User: The target is an RES domain-containing protein from Sphingomonadaceae, possibly just one domain of it. Where does this nanobody sit on it?

Target: MTWTTIRLELARTPAFPNGSAARSYVMRLPIAPDGRIDEQEYRHHPEYATVRRFWPNEPDQHGHLLRTAEGWTLSYAPHDPSFRIEATMIRSGSHLMLIEPDGQALPFEVKAIAA

Starting nanobody: QVQLQESGGGLVQAGGSLRLSCAASGSISVIYFMGWYRQAPGKQRELVAAISRDGRTEYANSVKGRFTISRDNAANTVYLQMNSLKPEDTAVYYCNVQADDTGGYYNKYWGQGTQVTVSS

Folding the sequences together gives this model.
Amino acid sequence: MTWTTIRLELARTPAFPNGSAARSYVMRLPIAPDGRIDEQEYRHHPEYATVRRFWPNEPDQHGHLLRTAEGWTLSYAPHDPSFRIEATMIRSGSHLMLIEPDGQALPFEVKAIAA
Amino acid sequence: QVQLQESGGGLVQAGGSLRLSCAASGSISVIYFMGWYRQAPGKQRELVAAISRDGRTEYANSVKGRFTISRDNAANTVYLQMNSLKPEDTAVYYCNVQADDTGGYYNKYWGQGTQVTVSS
């Protein structure tokens, strides 16, 4: 079993020229040896695919990652923000784009991967 | 179990300096983030300064140029050097650590808070 904890931190943006470790996500996903998300293992235990969001001056959020036709979306109760994971491989140093509910895309860097 | 111990607060005259410290102890595997928040009476808690695992720093606009955050990775300790203190800096200061414990679980940990009071 390869259920893996993945920490993302906000990468460089105009507002944060050096990125921001205070703006982060911690996800749990089943990762195959090649770095891709193991969708078969996900289907066996979709409840294990969790996401936690940490943003300064905002309450922490906890939710689940859902597989959809467009990719992976975050689900936090009925008023959830959503995003799409654009990378096909999850490795330290990789970047993922998150699309906020208002349509803004924010870059995140994979800072840690732990089984 | 991860525990945070803050120290260094107190009463200081405006224009003075204080150095806060926060030591993380317990079953820690990796510390990703160390930071300082503050909460003044009647206000919400706000981020003051943060430092990432690789040493990148971030500051609230109200403290830039006056406060410096640093960390000692060997001691799992974060410091906040606060210079040119103003009465507006009066608050309880909270250490915040985001870390994996030795069981592999990621969590966000808070200190008990240390009072900083700046008299005019």

Expert: It is modelled across strands bearing the target's Arg7, Val26, Phe54 and Ala112, and loops bearing Ala21 and Asp60. Every structure and binding effect here is a computational prediction, not a measurement. Numbering runs sequentially along each chain, not by an antibody scheme.

User: What does the first trial, N107K in CDR3, do?

Expert: The predicted effect is negative. The binder's Asn107 only grazes target Arg52, and lysine leaves the complex without a reliable placement, perhaps through repulsion between positive charges.

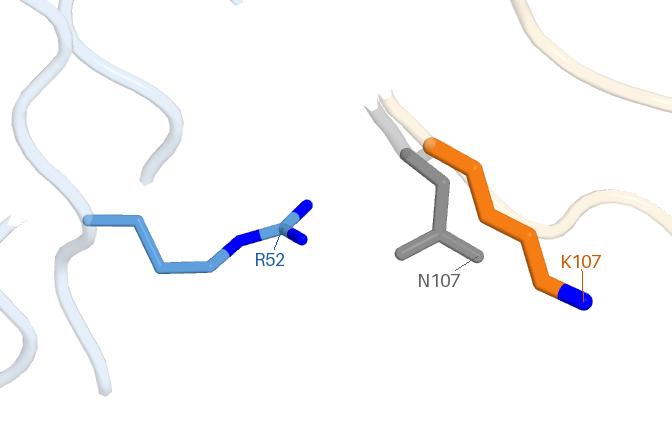
N107K near target Arg52, with the old side chain gray, the new one orange and target residues blue. The close-ups each come from a single predicted structure, whose polar contacts are dashed; the text goes by what most predictions agree on, which may be fewer bonds.

User: And K108G, next door?

Expert: It outperforms in silico and becomes the current lead. Lysine's salt bridge to target Asp60 goes, and glycine merely brushes Phe54. The binder may settle differently: its framework Tyr37 and Leu47 gain packing on target Pro56 and Ala22, respectively.

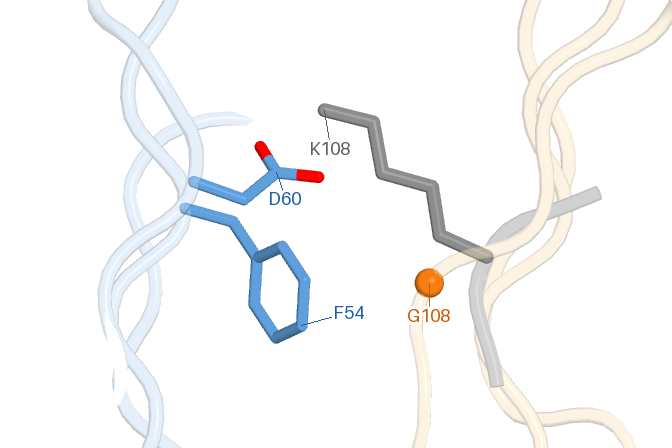
K108G with target Phe54 and Asp60.

User: What about F33N in CDR1?

Expert: It is predicted to bind more weakly. The binder's Phe33 rests on target Ala21 and Ala22, whereas asparagine keeps only Ala21. A small polar group probably covers these alanines poorly.

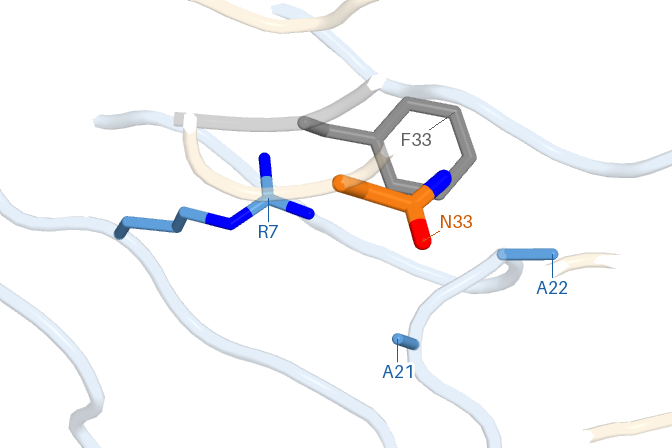
F33N with target Arg7, Ala21 and Ala22.

User: Suppose F33D comes with G104N in CDR3?

Expert: The pair is predicted to be severely damaging, with no dependable binding arrangement. Charge against the target's alanines could be costly, but replacing the binder's Gly104, which skims target Arg28, may also contribute.

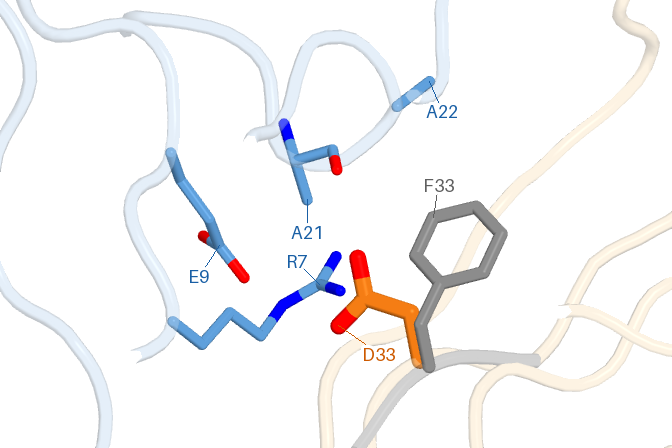
F33D overlaid on the earlier pose, with target Arg7, Glu9, Ala21 and Ala22.

User: How does Y32L in CDR1 fare?

Expert: It underperforms badly in silico. The binder's Tyr32 lies against target Arg7 and Ala112, and with leucine the docking becomes uncertain. Hydrophobicity alone seems insufficient here.

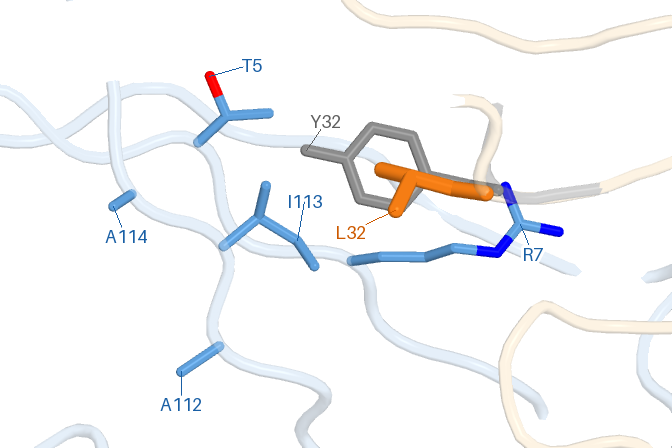
Y32L with target Thr5, Arg7, Ala112 and Ala114.

User: And F33D with N107W?

Expert: The predicted effect is strongly negative, and no trustworthy pose emerges. The substitutions remove the binder's Phe33 ring and the hydrogen bond its Asn107 makes to target Arg52 in the current lead. Their shares cannot be separated.

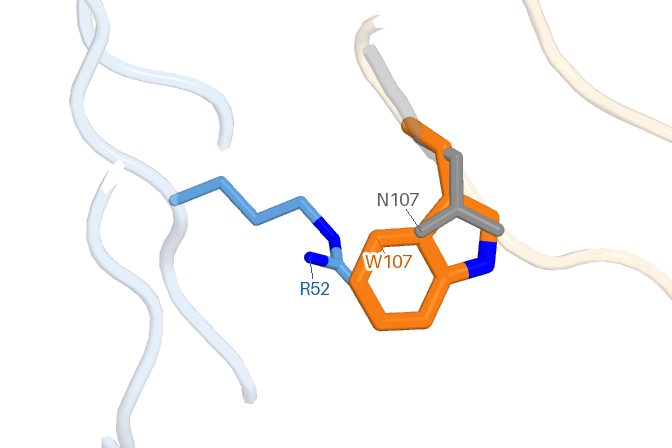
N107W overlaid on the earlier pose, with target Arg52.

User: What happens with G108L?

Expert: It is predicted to be deleterious. Leucine adds packing on target Phe54, but the binder's Gln98 loses its own contact there, and its Glu58 loses a hydrogen bond to the backbone of target Ala21. The new contact may come at its neighbors' expense.

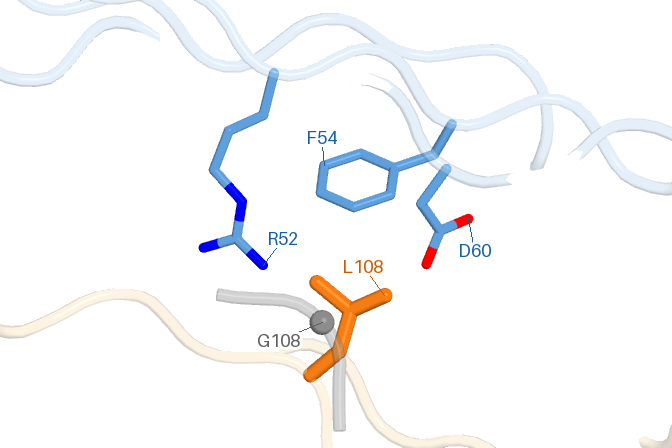
G108L with target Arg52, Phe54 and Asp60.

User: What about Y32K?

Expert: This is predicted to be highly damaging, leaving the binder's position unresolved. Lysine gives up the ring and would bring positive charge near target Arg7, a plausible penalty.

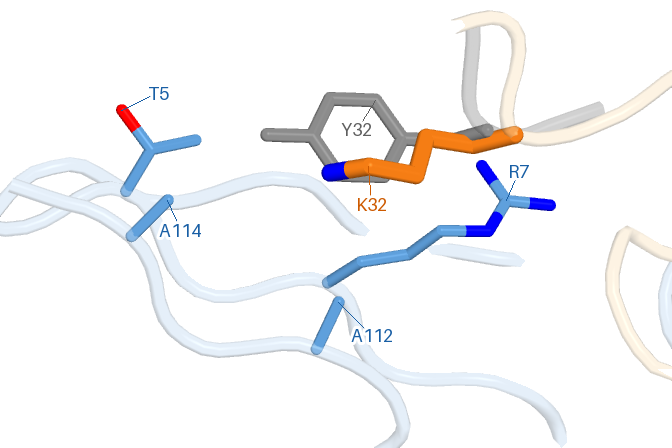
Y32K with target Thr5, Arg7, Ala112 and Ala114.

User: How does Y106F in CDR3 do?

Expert: It is predicted to bind more tightly and is carried forward. Phenylalanine loses tyrosine's hydrogen bonds to target Arg7 and Arg52, but keeps Val26 and Phe54 and now leans on Arg52. The binder's Tyr32 takes over contact with target Thr5. The ring apparently matters more than the hydroxyl.

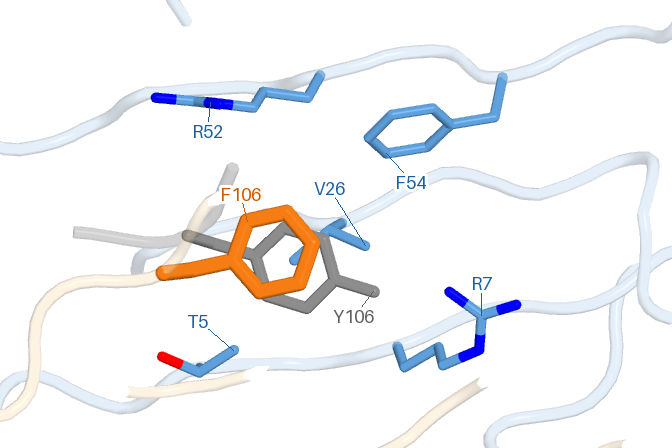
Y106F with target Thr5, Arg7, Val26, Arg52 and Phe54.

User: And Y32M together with Y105H in CDR3?

Expert: The pair is predicted to be advantageous, and both join the current lead. Methionine keeps tyrosine's contacts with target Thr5, Arg7 and Ala112 and adds Ala114. Being unbranched and uncharged, it may fit where leucine and lysine do not. Binder position 105 has no lasting contact before or after, but an indirect contribution remains possible.

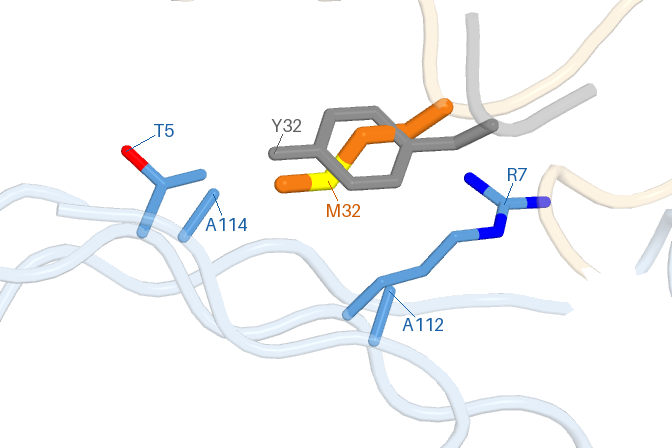
Y32M with target Thr5, Arg7, Ala112 and Ala114.

User: What does G104D do?

Expert: It is predicted to be neutral and is not kept. Glycine hardly reaches target Arg28, and aspartate finds no stable partner, suggesting this position lies at the interface's edge.

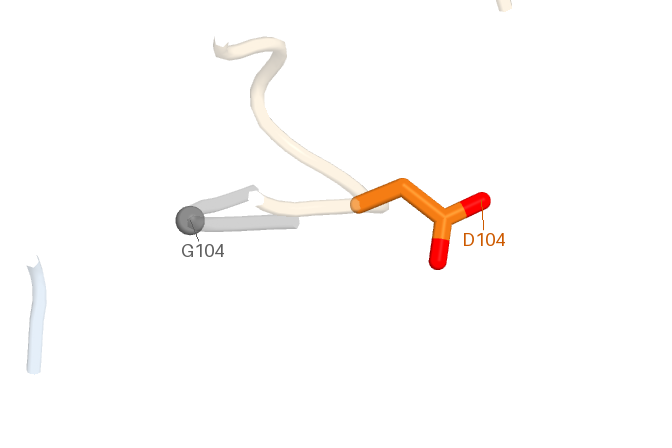
G104D with the old binder overlaid on the new pose and no target residue close enough to draw.

User: And E58G in CDR2?

Expert: The predicted effect is sharply negative. The binder's Glu58 hydrogen-bonds to target Ser20 and the backbone of Ala21 and Ala22. Glycine has no side chain to do this, and the complex loses its defined pose, so the glutamate probably anchors this loop.

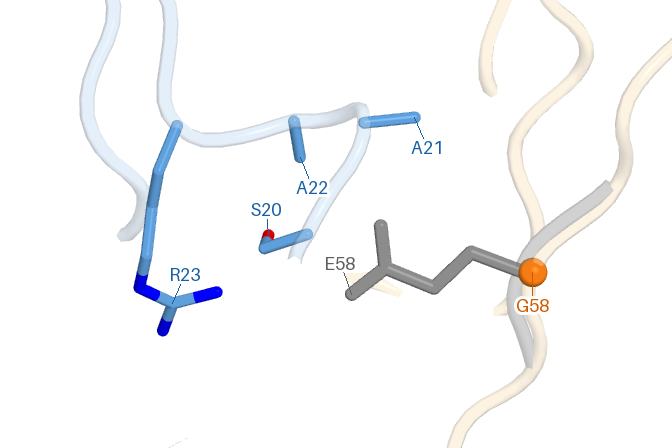
E58G overlaid on the earlier pose, with target Ser20, Ala21, Ala22 and Arg23.

User: What about D100F in CDR3?

Expert: It is predicted to be beneficial and becomes the current lead. Aspartate's hydrogen bond to target Thr5 gives way to a ring covering Thr5, Ala112 and Ala114. These small side chains likely offer a flat surface that suits an aromatic group.

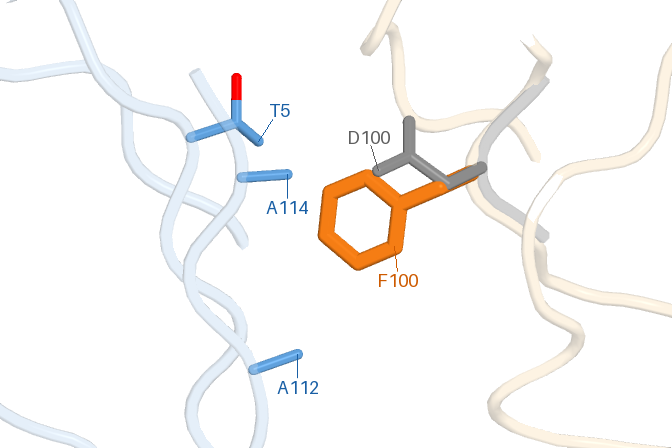
D100F with the old binder overlaid on the new pose, showing target Thr5, Ala112 and Ala114.

User: How about R56Y in CDR2 with G104I?

Expert: The pair is predicted to be tolerated, without a gain, so the current lead stands. The binder's Arg56 forms a salt bridge to target Glu9 but sits near positively charged Lys111. Tyrosine drops both interactions and contacts target Asn18, while isoleucine reaches Ala115. Gains and losses may cancel.

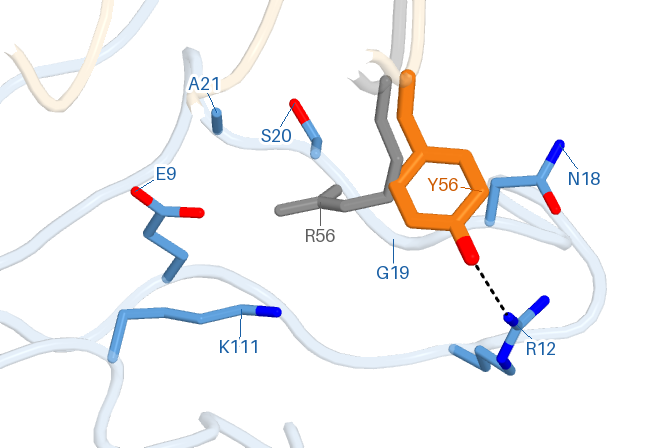
R56Y with target Glu9, Asn18 and Lys111.

User: And F106L?

Expert: It underperforms in silico. Leucine retains target Arg7, Val26 and the backbone hydrogen bond to Arg52, but misses Phe54. Both tyrosine and phenylalanine reach that residue, which suggests an aromatic preference.

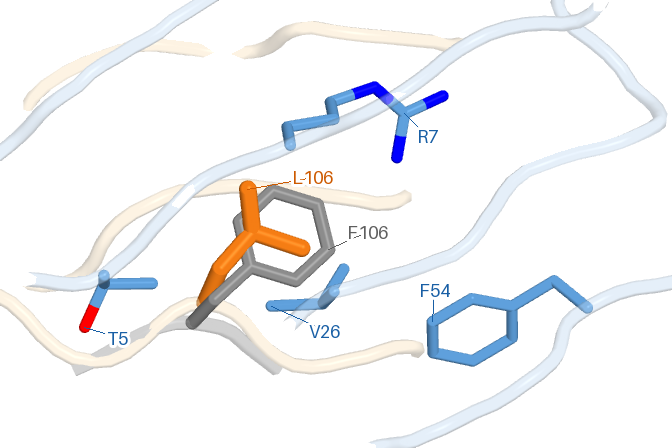
F106L with target Thr5, Arg7, Val26 and Phe54.

User: What about R56N with G108K?

Expert: The predicted effect is positive, and both are kept. Asparagine only grazes target Asn18, giving up the Glu9 salt bridge but removing the like charge beside Lys111. The restored lysine packs on target Phe54 and forms a salt bridge with Asp60. Neither substitution can take sole credit, and since removing this lysine helps earlier, its value may depend on the surrounding residues.

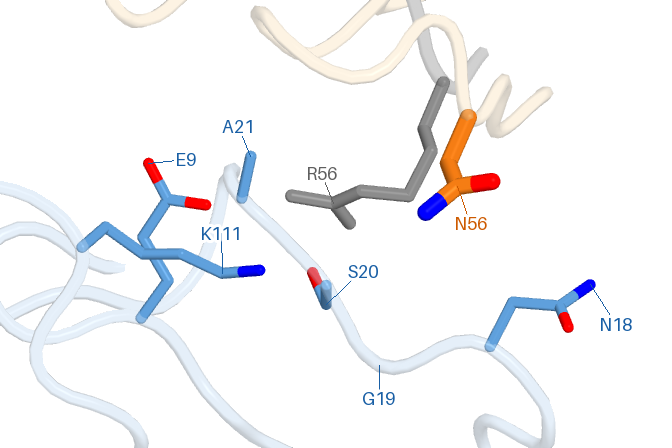
R56N with target Glu9, Asn18 and Lys111.

User: Which design comes out best overall?

Expert: That one, which is predicted to bind far more tightly than the start, with a confidently modelled interface. It carries Y32M, R56N, D100F, Y105H and Y106F, with its original Lys108 restored.

Final nanobody: QVQLQESGGGLVQAGGSLRLSCAASGSISVIMFMGWYRQAPGKQRELVAAISRDGNTEYANSVKGRFTISRDNAANTVYLQMNSLKPEDTAVYYCNVQAFDTGGHFNKYWGQGTQVTVSS

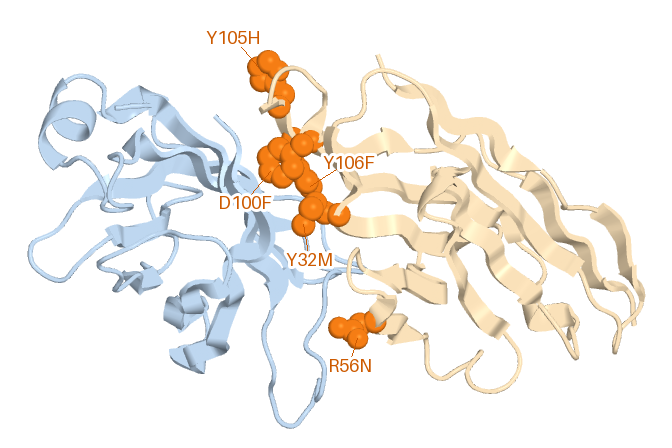
The final complex, with the target pale blue, the binder pale orange and side chains that differ from the start as orange spheres.

User: So what does this target want from a binder?

Expert: The predictions favor aromatic cover for its nonpolar patches: binder Phe33 on target Ala21 and Ala22, Phe100 on Thr5, Ala112 and Ala114, and Phe106 on Val26 and Phe54. At binder position 32, methionine or tyrosine suits target Arg7 and Ala112.

Among polar contacts, they favor keeping binder Glu58, which in the final design engages target Ser20 and Arg23. Binder Asp54 pairs with target Lys111 and Gln98 with Arg7, though neither is varied. Binder Asn56 and Lys108 are favored as a pair, while position 104 looks fairly permissive.

In the binder, the predictions argue against leucine or lysine at 32, small polar residues at 33, glycine at 58, lysine at 107, and leucine at 106 or 108.